# Reshaping a nanobody against an S-layer homology domain

A glutamate on a loop just beyond a helix was the most distinctive residue of this site, contacted by three side chains of the starting nanobody. It belongs to an S-layer homology domain-containing protein from Paenibacillus aceti. All structures and binding effects described here were computed, not measured.

Target sequence: MTREEMAVMLIRAYSLFIGEELNPAAATPFKDAGEIAPYARSFVDQAVDLGLLKGRGAVEFAPKSALTRAESAQVIVNLLGGLTH

Starting nanobody: QVQLQESGGGLVQAGGSLRLSCAASGRTLSLYNMGWFRQAPGKEREFVAAIGLISGSTYDADSVKGRFAISRDNAKNTVYLQMNSLKPEDTAVYYCAAGIGRSSFGNPNNIKYWGQGTQVTVSS

This is the structural model for those sequences.
């Protein structure tokens, strides 16, 4: 699972759980924003704006970098933990 | 669906401190980016401080930087604003705010839930 794919999953899960309309997020100023697939761009912006994902280093997102299954599971567990407590 | 109730306002001498609280009911605050705005008489509501959704990262308006500190206690479903070194210019009604995303605090029209406000008066 890539980081841009994770952003899509996190935002879909968050949207379902919160049950409210998400505001449009400002475009994040990552140097590698052009590498983000068009379908994922708004989800990446929203995930960063919410604080569900962070950039890598000062100016990059690394949208094509893979997460392990363990890392992906940990991000989801942290989200569910935050949403329940 | 979220109800926010501020408390802790009052009259305080310049140089003093106050701690505001914002208790939520209806849903857990951990779902929201939380923050405070204030409105002085005859002025527009202005941003004071905000705290992030899960990580708890904070950011402050320049006018209060170093003097005010926002924090949250998700177990108590409560957000706090510690106000130190108060000045007469800090006199305002303080509003608790819940938003979706950090950017919502840049535009009050994007705030999802507001508290009713608590008056803070700083005498000289």
């Amino acid at each position: 699972m890539t980081r841009e794919e994770m952003a899509v999953m996190l935002i879909r899960a968050y949207s379902l759980f919160i049950g409210e309309e998400l505001n449009p997020a400002a475009a994040t100023p990552f140097k590698d924003a052009g590498e983000i697939a068009p379908y994922a761009r708004s989800f990446v912006d929203q995930a960063v704006d919410l604080g569900l994902l962070k950039g890598r280093g000062a100016v990059e997102f690394a949208p094509k970098s893979a997460l392990t299954r363990a890392e992906s599971a940990q991000v989801i567990v942290n989200l569910l933990g935050g949403l329940t407590h | 669906q979220v109800q926010l109730q501020e408390s802790g306002g009052g009259l305080v001498q310049a140089g003093g401190s106050l701690r505001l609280s914002c208790a939520a009911s209806g849903r857990t605050l951990s779902l929201y980016n939380m923050g405070w705005f204030r409105q002085a008489p005859g002025k527009e509501r202005e941003f004071v401080a905000a705290i992030g959704l899960i990580s708890g990262s904070t950011y402050d308006a320049d006018s209060v930087k170093g003097r005010f500190a926002i924090s949250r206690d998700n177990a108590k479903n409560t957000v706090y604003l510690q106000m130190n070194s108060l000045k007469p210019e800090d006199t305002a009604v303080y509003y608790c705010a819940a938003g979706i995303g950090r950017s919502s605090f840049g535009n009050p029209n994007n705030i999802k839930y507001w508290g009713q406000g608590t008056q803070v008066t700083v005498s000289s």

Numbering runs sequentially along each chain, not by an antibody scheme. Every replacement was made in the binder, on the best design so far, called the working design.

## 1. Positions 27, 32 and 113

Replacing arginine 27 with glutamine, tyrosine 32 with isoleucine and tyrosine 113 with histidine made predicted affinity fall steeply. The original side chains, two in CDR1 and one in CDR3, had surrounded the target's Glu20, arginine forming a salt bridge and both tyrosines hydrogen bonds. The mutant had no reliable pose, plausibly because that carboxylate lost its partners together.

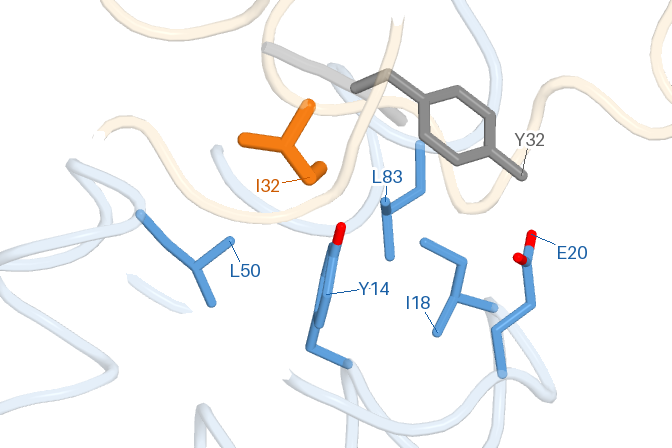
Tyrosine 32 to isoleucine, laid onto the earlier pose near target Ile18 and Glu20, with the old side chain gray, the new orange and the target blue. Throughout, dashed lines are the polar contacts of just the one model drawn; the discussion ignores those that don't recur across predictions.

## 2. Positions 100 and 110

Isoleucine 100 to leucine with asparagine 110 to leucine, both in CDR3, gave a better predicted binder. Leu100 kept contact with target Glu20 and Leu22 and exchanged Tyr14 for Ile18, though its backbone bond to Asn23 disappeared. Leu110 rested against target Asn23 and Pro24, where asparagine had only grazed Asn23. The binder's Ser103 and Ser104 also gained hydrogen bonds to Asn23, suggesting a snugger loop. Both replacements entered the working design.

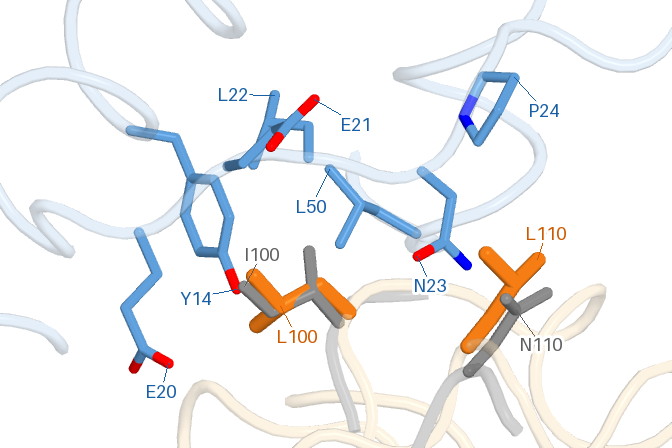
Isoleucine 100 and asparagine 110 to leucine, with target Leu22, Asn23 and Pro24.

## 3. Position 30

Serine 30 to glycine, in CDR1, left predicted affinity essentially unchanged. Both residues merely brushed the target's Gly82, so the hydroxyl apparently contributed little. The replacement was not kept.

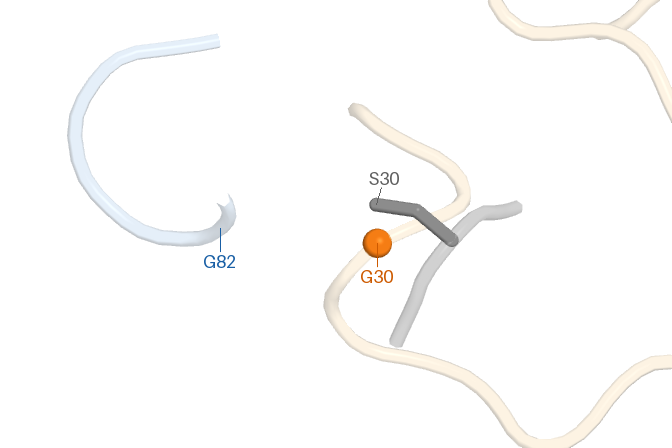
Serine 30 to glycine beside target Gly82.

## 4. Positions 30, 31 and 110

Serine 30 to threonine, leucine 31 to phenylalanine and leucine 110 to phenylalanine were together predicted to impair binding severely. The binder's Leu31 had nestled among target Phe17, Ile18, Gly82 and Leu83, and Leu110 against Asn23 and Pro24. Larger side chains may have crowded these surfaces, but no dependable pose emerged to show which.

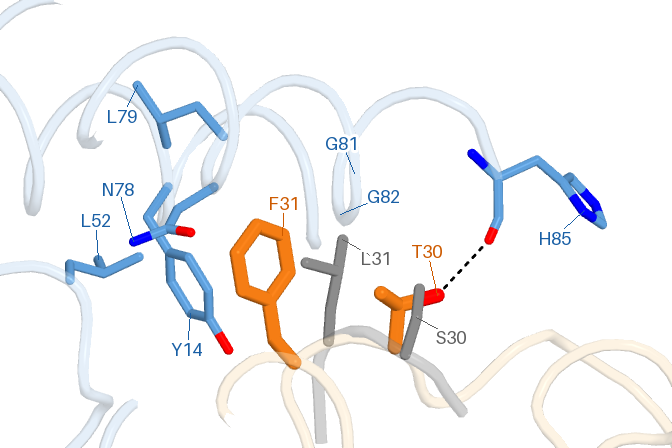
Leucine 31 to phenylalanine and serine 30 to threonine, near target Tyr14, Leu79 and Gly82.

## 5. Positions 27, 32 and 103

With arginine 27 changed to lysine, tyrosine 32 to arginine and serine 103 to isoleucine, predicted affinity decreased sharply. The complex could not be modelled with confidence, despite the extra positive charge offered to the target's Glu20. Isoleucine also lacked the hydroxyl that had bonded to target Asn23 and Asp49, so either region could have been responsible.

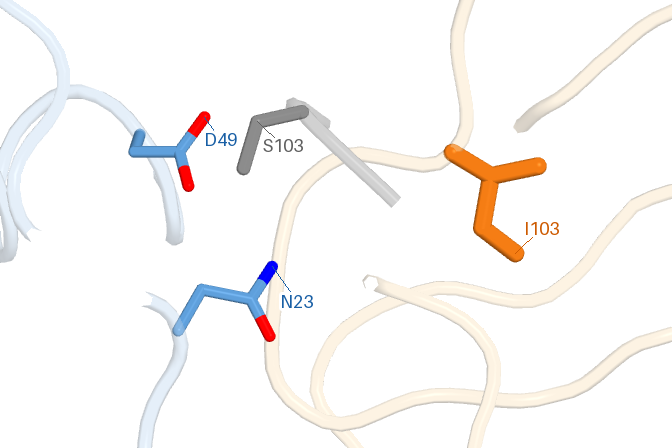
Serine 103 to isoleucine, laid onto the earlier pose with target Asn23 and Asp49.

## 6. Positions 30 and 103

Serine 30 to glycine plus serine 103 to asparagine made a poorer predicted binder. Asn103 kept the backbone bond to target Asp49, but its longer side chain bonded to the backbone of Pro24 instead of linking Asn23 and Asp49. The binder's Leu100 also lost touch with Glu20. Since the glycine had been neutral alone, asparagine was the likelier cause.

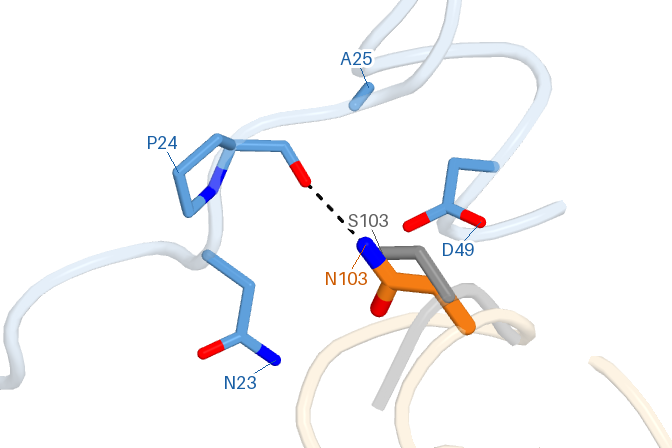
Serine 103 to asparagine among target Asn23, Pro24 and Asp49.

## 7. Positions 30, 53 and 55

Serine 30 to glycine, leucine 53 to glycine and serine 55 to asparagine raised predicted affinity. In CDR2, Gly53 gave up leucine's contacts with target Leu50 and Leu52, while Asn55 settled against Gly51. The binder's Leu31 gained packing on Tyr14, and its framework Asn74 reached His85, though a few other contacts lapsed. Removing bulk may have let the loops reseat, but no single replacement could be credited. All three were carried forward.

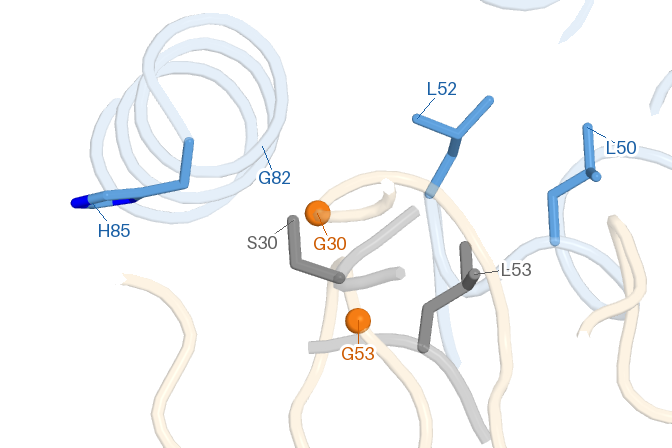
Serine 30 and leucine 53 to glycine, with target Leu50, Leu52, Gly82 and His85.

## 8. Position 32

Tyrosine 32 to aspartate was far inferior by the score for predicted binding. Tyrosine had lain against target Ile18 and Glu20 while hydrogen-bonding to the latter. Aspartate removed the ring and brought a negative charge near another, which probably explained the lack of a credible pose.

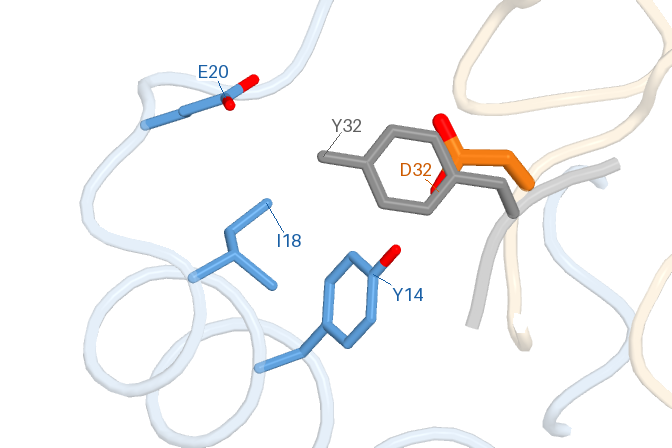
Tyrosine 32 to aspartate near target Tyr14, Ile18 and Glu20.

## 9. Positions 103 and 104

Changing serine 103 to aspartate and serine 104 to threonine caused a large fall in predicted affinity. Both serines had bonded to the target's Asn23, and Ser103 to Asp49 as well. Repulsion from Asp49 was a reasonable suspect, although the pose was uncertain and threonine's added methyl could also have interfered.

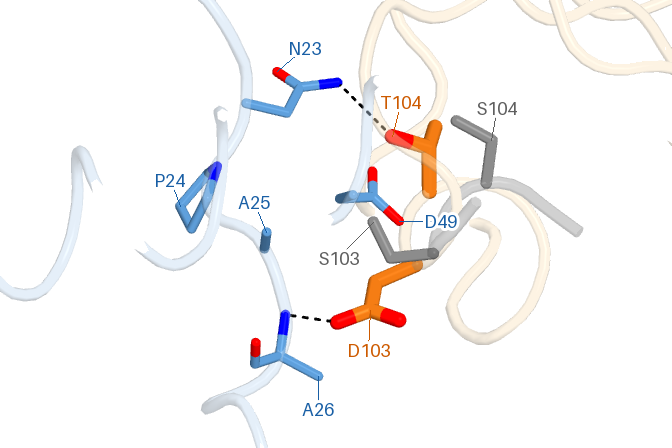
Serine 103 to aspartate and serine 104 to threonine, near target Asn23 and Asp49.

## 10. Positions 102, 112 and 113

Arginine 102 to lysine, lysine 112 to glycine and tyrosine 113 to tryptophan produced a much poorer predicted binder, with no trustworthy pose. Arg102 had held target Asp49 through its backbone, which lysine could in principle also do. Losing the bond from Lys112 to the target's Glu21 backbone, or from Tyr113 to Glu20, may have mattered more.

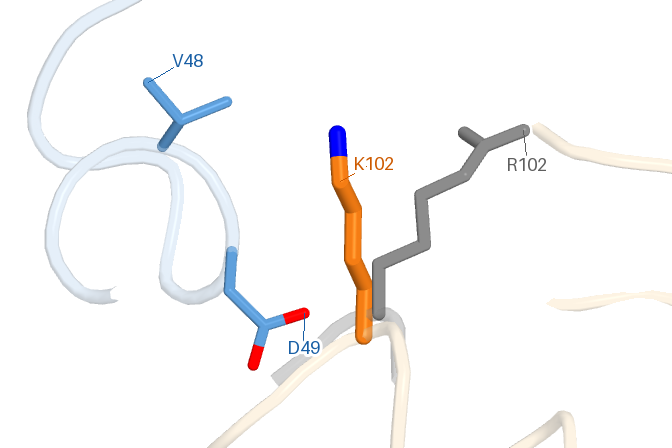
Arginine 102 to lysine, laid onto the earlier pose beside target Val48 and Asp49.

## 11. Position 31

Leucine 31 to glycine was predicted to improve binding. Leucine had packed against target Tyr14, Ile18, Gly82 and Leu83, whereas glycine used its backbone to hydrogen-bond with Tyr14 and the Gly82 backbone. The binder's Ile54 gained contacts with Gly82 and Leu83, so removing the side chain seemingly allowed a closer approach to the helices. This mutant became the working design.

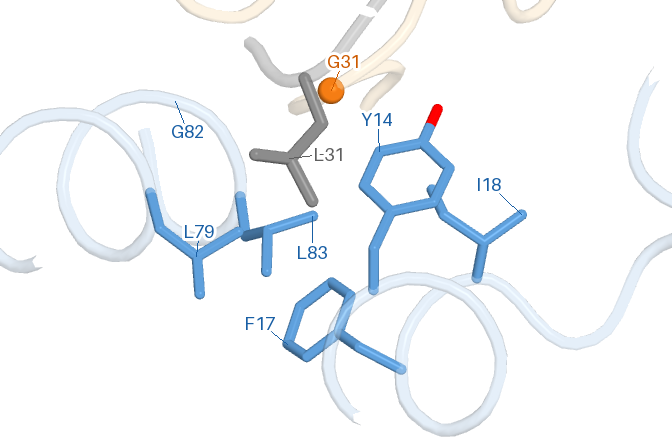
Leucine 31 to glycine among target Tyr14, Ile18, Gly82 and Leu83.

## 12. Positions 54 and 101

After isoleucine 54 to aspartate and glycine 101 to serine, predicted affinity decreased greatly. Ile54 had occupied a largely nonpolar patch including target Tyr14, Leu52 and Leu83, where burying a charge would be costly. Gly101 had only skimmed target Asn23, Asp49 and Leu50, but serine may have cramped it. No convincing pose was found.

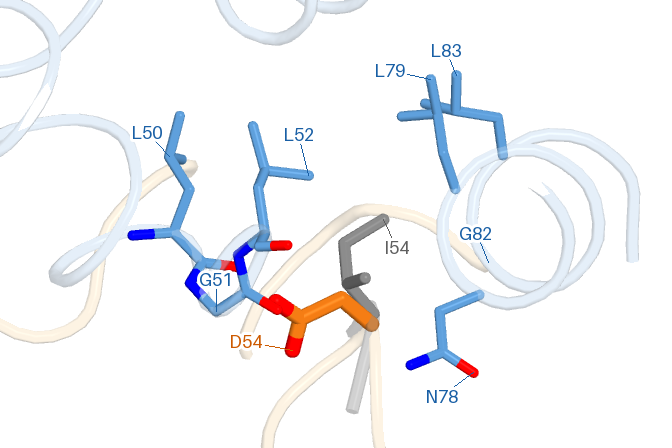
Isoleucine 54 to aspartate, laid onto the earlier pose near target Leu52, Leu79 and Leu83.

## 13. Positions 100, 103 and 113

Leucine 100 to aspartate, serine 103 to leucine and tyrosine 113 to tryptophan were predicted to impair binding heavily. The pose was unresolved, but each looked mismatched. Aspartate put charge where leucine had touched target Ile18 and Leu22, and the other two removed hydroxyls that had bonded to target Asn23, Asp49 and Glu20.

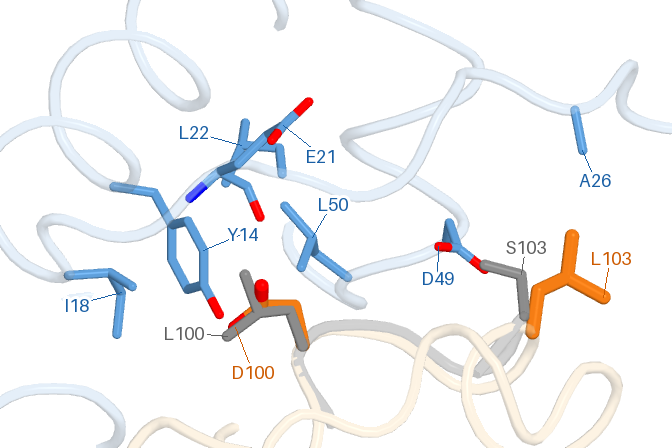
Leucine 100 to aspartate and serine 103 to leucine, laid onto the earlier pose near target Ile18, Leu22 and Asp49.

## 14. Position 104

Serine 104 to leucine made a far poorer predicted binder. Leucine touched the target's Asn23 but could not replace serine's hydrogen bond, and the binder's Ser103 and Leu110 lost their Asn23 contacts too. Small gains elsewhere did not compensate, suggesting that this polar cluster needed a compact residue here.

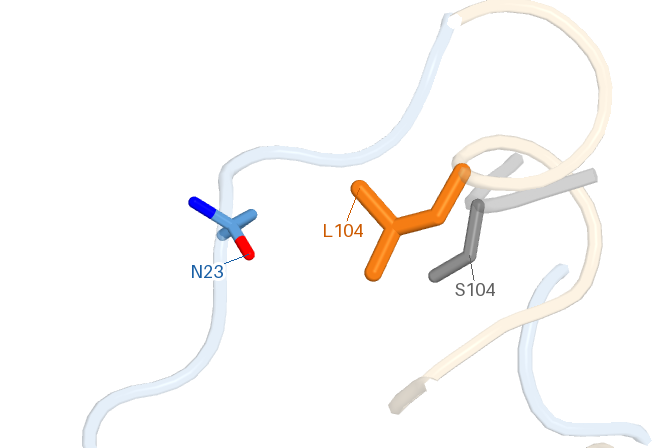
Serine 104 to leucine beside target Asn23.

## 15. Position 34

Methionine 34 to arginine, in CDR1, increased predicted affinity. Neither side chain made a steady target contact. The binder's Leu100 regained a backbone bond to Asn23, while Ile54 lost Gly51 and Leu110 lost Pro24, so the contacts did not clearly explain the gain. Arginine stayed in the working design.

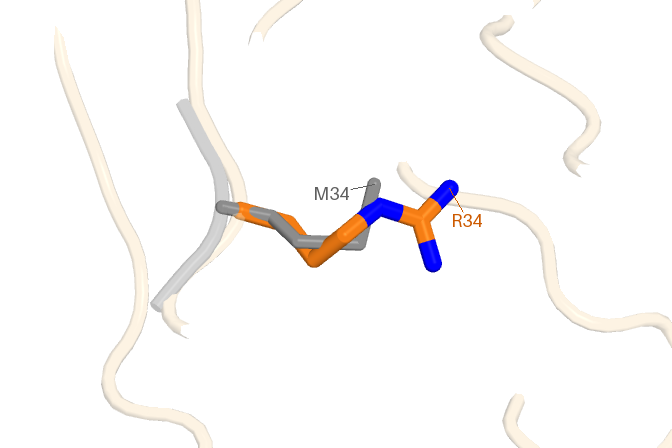
Methionine 34 to arginine, with no target residue close enough to draw.

## 16. Position 101

Glycine 101 to glutamine sent predicted affinity down steeply. Glutamine packed on target Leu22 and Asn23 and bonded to the Asn23 backbone, and the binder's Lys112 gained a salt bridge to Glu20. However, Leu100 lost its backbone bond to Asn23, Arg102 its backbone pairing with Asp49, and Tyr32 its contact with Ile18. The added side chain probably displaced CDR3.

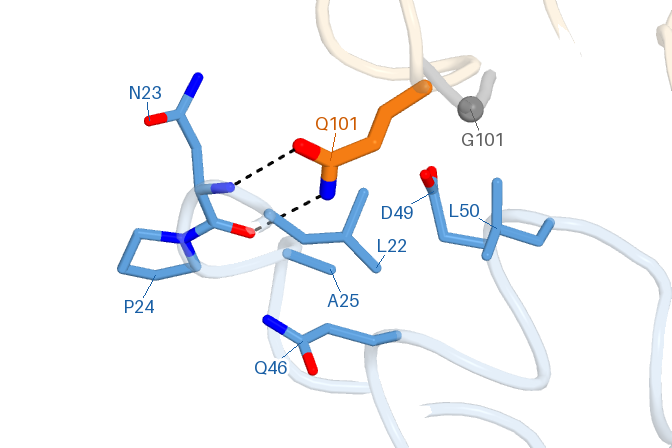
Glycine 101 to glutamine among target Leu22, Asn23, Asp49 and Leu50.

## What the predictions favor

Mutant 15 was the best overall, a far better predicted binder than the start, with a confidently modelled interface. It carried Gly30, Gly31, Gly53, Asn55, Arg34, Leu100 and Leu110.

Final sequence: QVQLQESGGGLVQAGGSLRLSCAASGRTLGGYNRGWFRQAPGKEREFVAAIGGINGSTYDADSVKGRFAISRDNAKNTVYLQMNSLKPEDTAVYYCAAGLGRSSFGNPNLIKYWGQGTQVTVSS

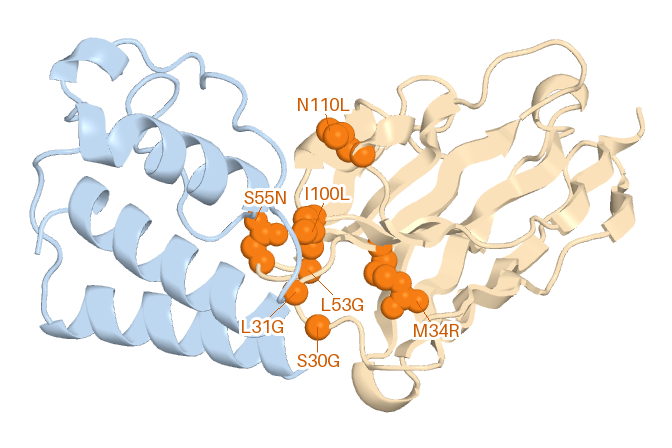
The final complex, target pale blue and binder pale orange, with side chains differing from the start as orange spheres.

The predictions favored surrounding the target's Glu20 with the binder's Arg27, Tyr32 and Tyr113, although only Tyr32 was tested alone. Target Asn23 and Asp49 suited small hydroxyl side chains at binder positions 103 and 104, supported by backbone bonds from 100, 102 and 103.

Aliphatic side chains matched the remaining surfaces: Ile54 against target Tyr14, Leu52, Leu79 and Leu83, Leu100 against Ile18 and Leu22, and Leu110 against Asn23. Glycine was preferred at binder positions 31 and 101, apparently to let the backbone come close.

The predictions argued against added bulk at 31, 101, 103 and 104, and against acidic residues facing the target's carboxylates or nonpolar patches.